Q: What is the target?

A: It is DNA polymerase III subunit epsilon from Cytophagales, possibly just one domain of it. The binder is a nanobody. Its structures are models, and all effects on binding are estimates that no experiment has tested.

Q: The target sequence is: MAKIDKKTKYLVLDTETTGVTPEDEALSIAIVDQDGQVILDTYIRPERHTEWPKAMETNGITPEFIFQGTFPTMADLTPVLEVLLQGQRVVMYGADFDTRFLPISSLEGSEVICCMNRFSEYMGVPDPKRPGEWKRHKLILAAEHVRYEWIGTPHGALADALATLAVWRFLELNDTADPETVVI

The starting nanobody is: QVQLQESGGGLVQAGGSLRLSCAASGNTIRNYILGWYRQAPGKERELVASISSGGYTNYADSVKGRFTISRDNAKNTVYLQMNSLKPEDTAVYYCAAAADSVLRFDRSGLLLFDYWGQGTQVTVSS

Computed backbone of the complex, before any changes:
């Protein structure tokens, strides 16, 4: 496993969305720093979707809640995300998924680290359905493995960002375990 | 580290189709974001299409609806199906790869690719 850079500061980011396709939109976003301080935690009013029944079953975010509120759109949030994310190192659980829902301008000069990919490498379990790949683990399972006690409800953006931070901290601690210390 | 080799380029009349292939070696493509770039004479290299390890695709506006990127992890190969070709599509086409474990973005917010093929020429005649 590649050594984790522990000297560079990082943020942890999670989103909840209307679905998993390129046409879907973020419904909430949370950003915490490496000390667990909440930097951003907000719902987002989608601009193209009025309902998301499959996603609602998982994330609990209803159209009634979103459209009765005064939440910003992603367009409204873009200047804030530019200030928070440009040039930053950002950890996400499933980086290639969440980055698709962020404004391109907010990603300028950034480095996004996939916690899910690194955790899969740490676990080292071959995927029986995908030869040559490590098994990918859901955040809930990763959080169980590191003995994290949830703050908030899983599948909420802040709760998942904090869980992701806990998994990442575990990976940082276990990165100090020298791979040369193999038990014979 | 992954090594990329393109094939399938050639001469085609406007309105025709071509399928480009990019064979990878040295590592599986399963944990890579893959992209196709093109460079016309005297122009800068531009992203044509990309596909994530999870299968999410992105396309340049100039090729949407005409080009399709796909990947076959079992064959360690990425494809670009190019339909309804125009003379403006004439370029050298490059395959590129970035590991999905750490995503780096340039000053314009575009994904940086670490590994590149040698390119294959596509020429579309009128």
């Amino acid at each position: 496993m590649a050594k984790i850079d522990k000297k560079t500061k990082y943020l942890v980011l999670d989103t909840e969305t209307t679905g998993v396709t390129p046409e879907d939109e973020a419904l909430s976003i949370a950003i915490v720093d490496q000390d667990g301080q909440v930097i951003l935690d907000t719902y987002i009013r989608p601009e193209r979707h009025t309902e998301w029944p499959k996603a609602m079953e998982t994330n609990g975010i209803t159209p009634e809640f979103i459209f009765q509120g005064t939440f910003p759109t992603m367009a409204d949030l873009t200047p804030v995300l530019e200030v928070l994310l440009q040039g930053q190192r950002v950890v996400m659980y499933g980086a290639d998924f969440d980055t698709r829902f962020l404004p391109i301008s907010s990603l300028e000069g950034s480095e996004v680290i996939c916690c899910m990919n690194r955790f899969s490498e740490y676990m080292g379990v071959p995927d029986p359905k995908r030869p040559g790949e490590w098994k990918r683990h859901k955040l809930i399972l990763a959080a169980e493995h590191v003995r994290y006690e949830w703050i908030g409800t899983p599948h909420g953006a802040l709760a998942d960002a904090l869980a992701t931070l806990a998994v990442w901290r575990f990976l940082e601690l276990n990165d100090t375990a020298d791979p040369e210390t193999v038990v014979i | 580290q992954v090594q990329l080799q393109e094939s399938g380029g050639g001469l085609v009349q406007a309105g025709g189709s071509l399928r480009l292939s990019c064979a990878a070696s040295g590592n599986t493509i399963r944990n890579y974001i893959l992209g196709w770039y093109r460079q016309a004479p005297g122009k800068e290299r531009e992203l044509v299409a990309s596909i994530s390890s999870g299968g999410y695709t992105n396309y340049a506006d100039s090729v949407k609806g005409r080009f399709t990127i796909s990947r076959d992890n079992a064959k360690n190969t990425v494809y670009l199906q190019m339909n309804s070709l125009k003379p403006e599509d004439t370029a050298v086409y490059y395959c590129a790869a970035a590991a999905d474990s750490v995503l780096r973005f340039d000053r314009s917010g575009l994904l940086l690719f670490d590994y590149w093929g040698q390119g294959t020429q596509v020429t579309v005649s009128s």

Where do they meet?

A: The site includes a target strand from Gly109 to Cys114, helical residues such as Asp96 and Asn117, and a loop bearing Glu133. The nanobody's CDR3 runs along the strand, with CDR1 and CDR2 on either side of the helices. Numbering is sequential along each chain, not by an antibody scheme.

Q: What does S52A/G109A do?

A: The binder's Ser52, in CDR2, grazes target Asp96, and its Gly109, in CDR3, lies loosely against target Ile104, Leu107 and Glu108. Predicted affinity falls sharply, and no reliable complex emerges. Losing a hydroxyl or restricting a flexible glycine could be responsible; this trial cannot separate them.

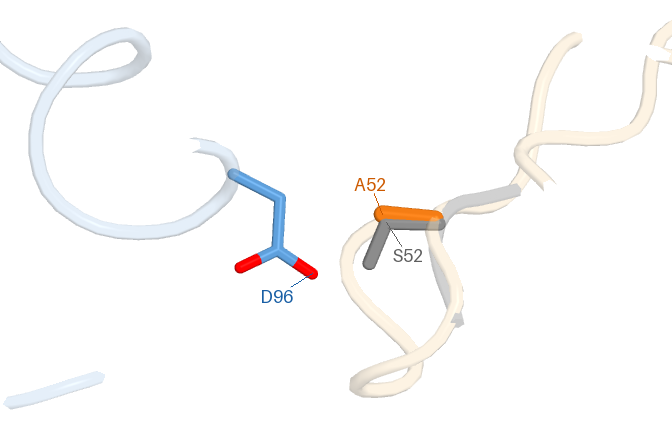
S52A overlaid on the earlier pose near target Asp96, with the old side chain gray, the new one orange and target residues blue. In every panel, a dashed line is a polar contact in that particular model; the text follows the consensus of the predictions, so the two can differ.

Q: What about Y56R/G109P?

A: Tyr56, in CDR2, rests on target Val20 and Arg100, and Gly109 is the same CDR3 glycine. The pair is strongly disfavored by the calculation, which cannot place the binder with confidence. Arginine might be repelled by target Arg100, and proline might distort the loop.

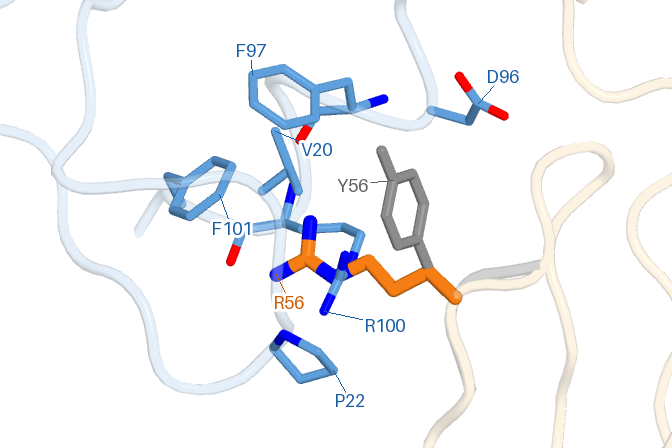
Y56R overlaid on the earlier pose near target Val20, Asp96 and Arg100.

Q: How does D106P/R107Y fare?

A: Both lie in CDR3. Asp106 makes a backbone hydrogen bond with target Gly109, while Arg107 brushes target Glu108 and Gly109. Predicted affinity falls. Pro106 keeps the backbone bond, and Tyr107 settles against both target residues. The binder's Asn31 and Asn73 gain hydrogen bonds to target Asn117 and Glu133 respectively, but its Arg30 loses a salt bridge with Glu133. The contacts give no clear cause.

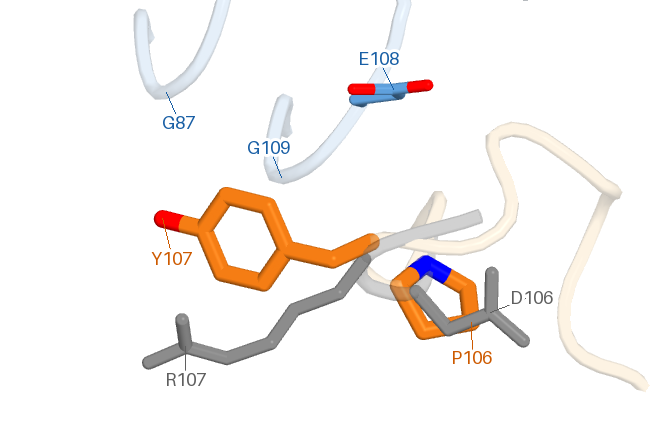
D106P/R107Y beside target Glu108 and Gly109.

Q: And G109Y alone?

A: This puts a large ring where the binder's glycine skims target Ile104, Leu107 and Glu108. Predicted affinity drops steeply, with no dependable binding arrangement. The position probably lacks room, or needs a backbone shape that glycine adopts most easily. That could also explain the earlier pairs, leaving their CDR2 changes unjudged.

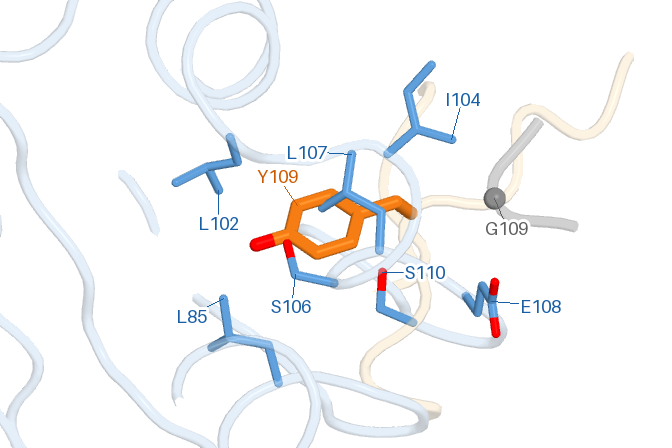
G109Y overlaid on the earlier pose near target Ile104, Leu107 and Glu108.

Q: What happens with F105Q?

A: Phe105, in CDR3, nestles against target Thr99, Leu107 and Val112, and its backbone hydrogen-bonds with target Gly109 and Ser110. The calculation strongly disfavors glutamine and leaves the binder's position uncertain. The smaller amide may fit this spot poorly.

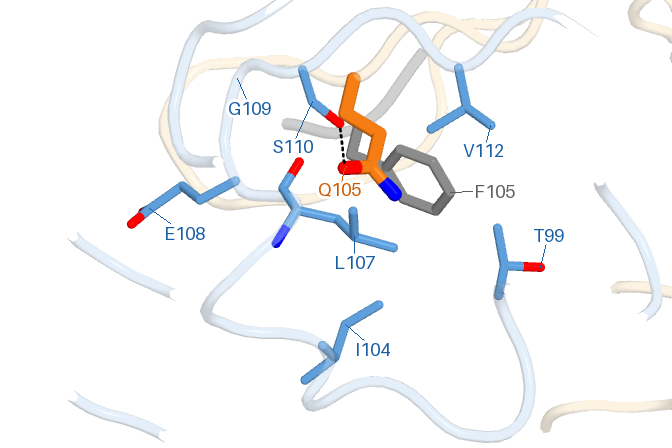
F105Q near target Thr99, Leu107 and Val112.

Q: And F105M?

A: Methionine replaces the same ring on target Thr99, Leu107 and Val112 with a flexible, nonpolar chain. Predicted affinity again falls sharply, without a trustworthy complex. Being hydrophobic is apparently not enough here.

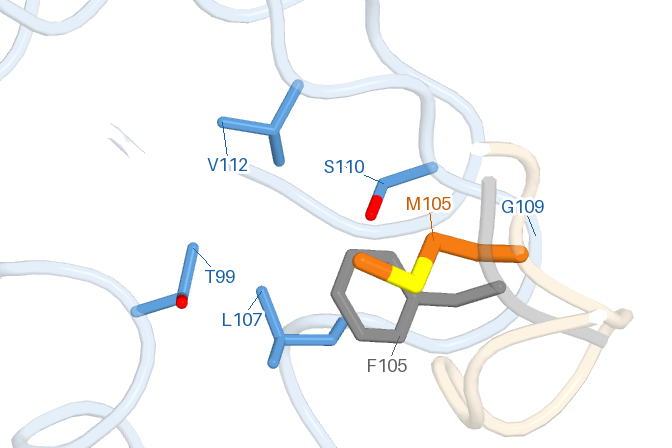
F105M overlaid on the earlier pose near target Thr99, Leu107 and Val112.

Q: What comes of Y56F/G109L?

A: Tyr56 loses its hydroxyl but keeps the ring that lies on target Val20 and Arg100, while leucine replaces the glycine near target Leu107. The pair is heavily disfavored by the calculation, and no convincing placement results. Losing the glycine may suffice, so the hydroxyl's value remains unknown.

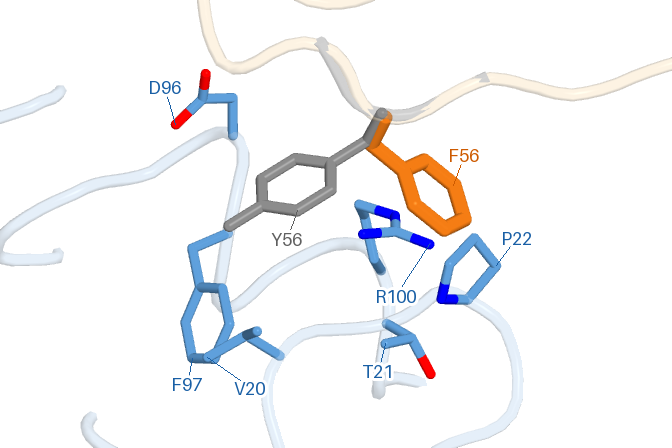
Y56F overlaid on the earlier pose near target Val20, Phe97 and Arg100.

Q: What does R30Y do?

A: Arg30, in CDR1, lies against target Glu133 and forms a salt bridge with it. Predicted affinity rises, and this variant becomes the current lead. Tyr30 contacts both target Arg130 and Glu133, and the binder's Asn31 gains a hydrogen bond to Glu133. A broad ring against this loop may be worth more than the lost charge pair.

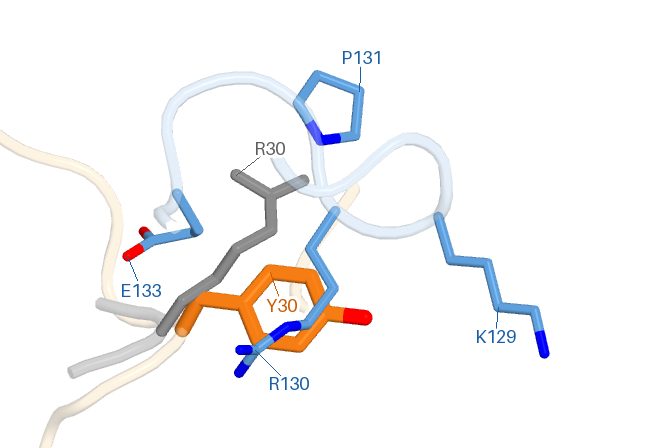
R30Y beside target Arg130 and Glu133.

Q: With Tyr30 in place, what about S52V/G109H?

A: Ser52 makes only slight contact with target Asp96, as does the binder's Gly109 with target Ile104, Leu107 and Glu108. Predicted affinity falls far below the current lead's, and the complex is not reliably modelled. That fits a need for the glycine, though valine beside an aspartate may contribute.

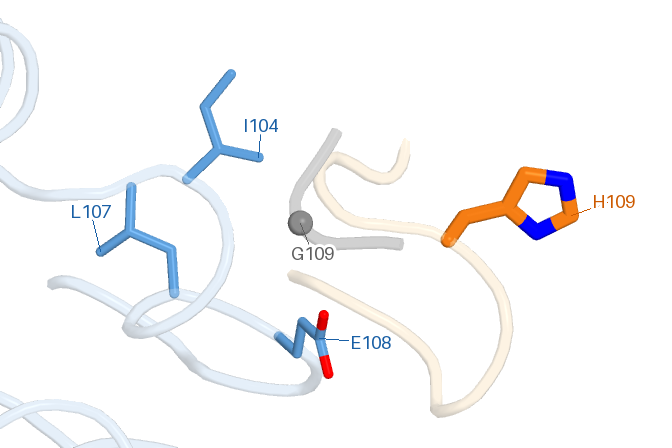
G109H overlaid on the earlier pose near target Ile104, Leu107 and Glu108.

Q: How does L103V compare?

A: Leu103, in CDR3, leans on target Ala95 and shares a backbone hydrogen bond with target Val112. The change is disfavored by the calculation. Valine keeps the bond but loses Ala95, probably because it is shorter. CDR2 gains contacts with target Asp96, while CDR1 loses its packing on target Arg130 and hydrogen bonds to Glu133, suggesting that the binder shifts.

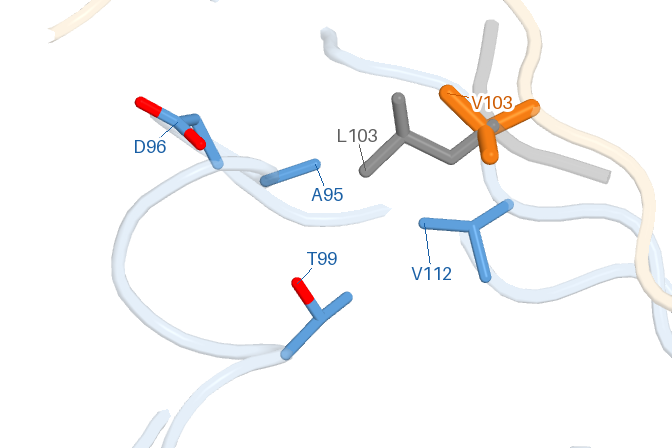
L103V near target Ala95 and Val112.

Q: And I33K?

A: Ile33, in CDR1, sits at the edge of contact with target Asp96. Predicted affinity is essentially unchanged, and the current lead stays. Lysine remains just as peripheral, forming no salt bridge despite the opposite charges. Elsewhere, the binder's Asp100 loses a salt bridge with target Arg136, and its Val102 leaves target Ile113.

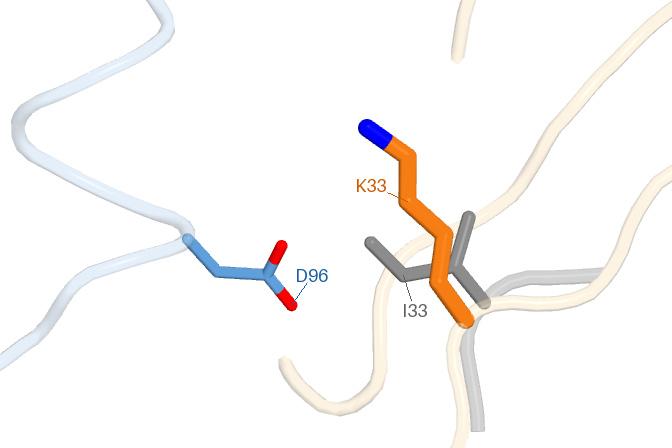
I33K near target Asp96.

Q: What about L103D?

A: Aspartate replaces the leucine that touches target Ala95 and pairs with the backbone of Val112. Predicted affinity falls steeply, and no credible complex is found. A short, charged group probably suits this nonpolar contact badly, especially with target Asp96 nearby.

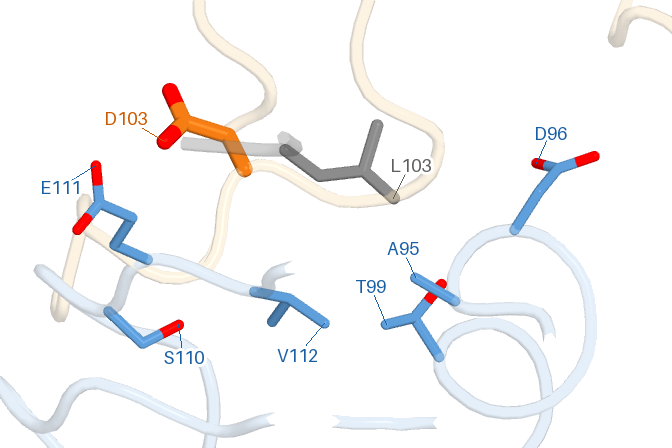
L103D overlaid on the earlier pose near target Ala95, Asp96 and Val112.

Q: What does F105R do?

A: Arginine replaces the ring lying on target Thr99, Leu107 and Val112. It is favored by the calculation and joins Tyr30 in the current lead. Arg105 keeps the backbone bonds to target Gly109 and Ser110, but packs only against Leu107.

Elsewhere, the binder's Tyr30 hydrogen-bonds to the backbone of target Trp134, Ser52 bonds to target Asp96, and Arg104 packs against target Glu111. CDR1 gives up its contact with target Arg130 and hydrogen bonds to Glu133. Arginine's reach or flat, charged tip may offer something glutamine and methionine lack, but the contacts do not explain the difference.

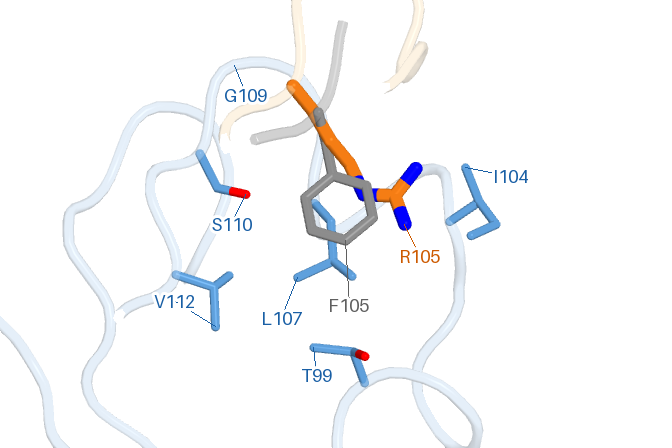
F105R near target Thr99, Leu107 and Val112.

Q: And R104N next door?

A: Arg104 lies along target Glu111 and makes a salt bridge with it. The calculation strongly disfavors the change and cannot settle on a complex. Asparagine is short and neutral, so it probably supplies neither the packing nor the charge pairing.

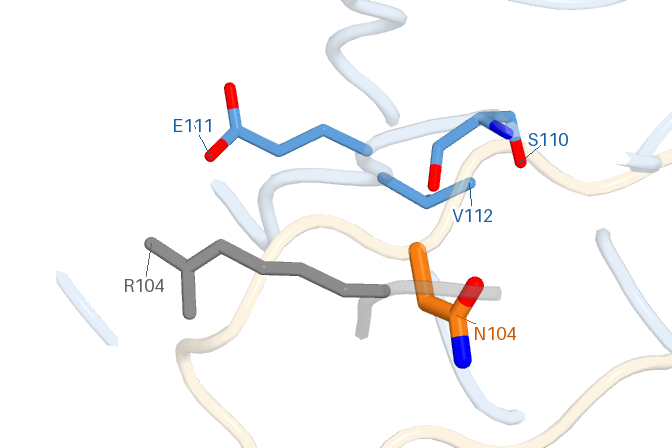
R104N overlaid on the earlier pose near target Glu111.

Q: How does S53W/D100S fare?

A: In the current lead, CDR2's Ser53 only grazes target Arg136, and CDR3's Asp100 hydrogen-bonds to target Asn117. Predicted affinity rises greatly, and both changes are kept. Trp53 spreads across target Ala95, Asp96, Cys114 and Asn117, with a hydrogen bond to Asp96. Ser100 bonds to and packs against Asn117, and takes over the backbone bond with Cys114 from the binder's Ser101. The binder's Ser52 and Tyr56 also close in on Asp96, and Tyr56 on target Phe97.

Tryptophan plausibly fills unused space, and the smaller serine may help accommodate it. Neither change appears alone, so they share the credit.

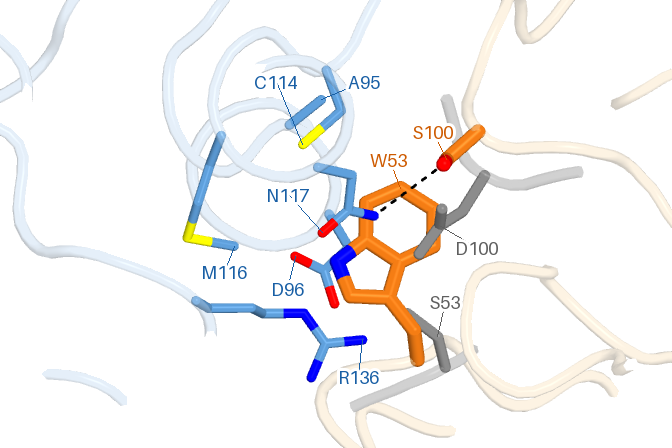
S53W/D100S among target Ala95, Asp96, Cys114 and Asn117.

Q: Which design is best overall?

A: It carries R30Y/S53W/D100S/F105R, with a confidently modelled interface and predicted affinity far above the start's. Its sequence is: QVQLQESGGGLVQAGGSLRLSCAASGNTIYNYILGWYRQAPGKERELVASISWGGYTNYADSVKGRFTISRDNAKNTVYLQMNSLKPEDTAVYYCAAAASSVLRRDRSGLLLFDYWGQGTQVTVSS

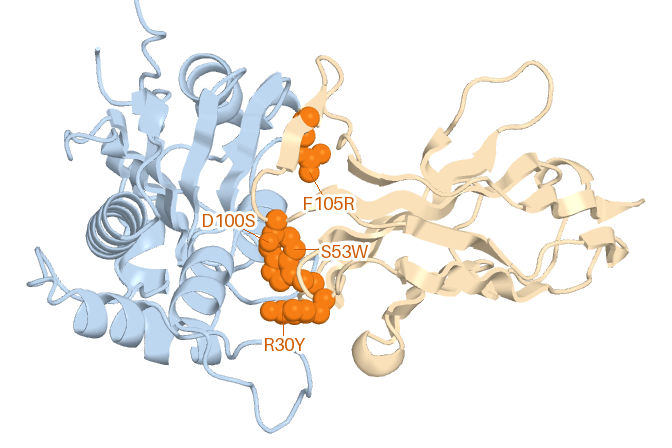
The final complex, with the target pale blue, the binder pale orange and side chains that differ from the start as orange spheres.

Q: What does this target want from a binder?

A: The predictions favor a CDR3 that pairs backbone to backbone with the target strand, through binder positions 100, 103, 105 and 106. Along it they prefer leucine at 103, arginine at 104 facing target Glu111, and arginine, or less so phenylalanine, at 105 against target Leu107.

They also favor tryptophan at binder position 53 together with serine at 100, covering the surface between target Asp96 and Asn117. Ser52, Gly54 and Tyr56 of CDR2 surround target Asp96. In CDR1, tyrosine is preferred at 30 against the target's Glu133 loop, while Asn31 hydrogen-bonds to target Asn117, Glu121 and Arg136.

The predictions argue against valine or aspartate at binder position 103, asparagine at 104, glutamine or methionine at 105, and the D106P/R107Y pair. They also favor keeping the binder's Gly109: it makes little contact, yet every variant lacking it fares far worse.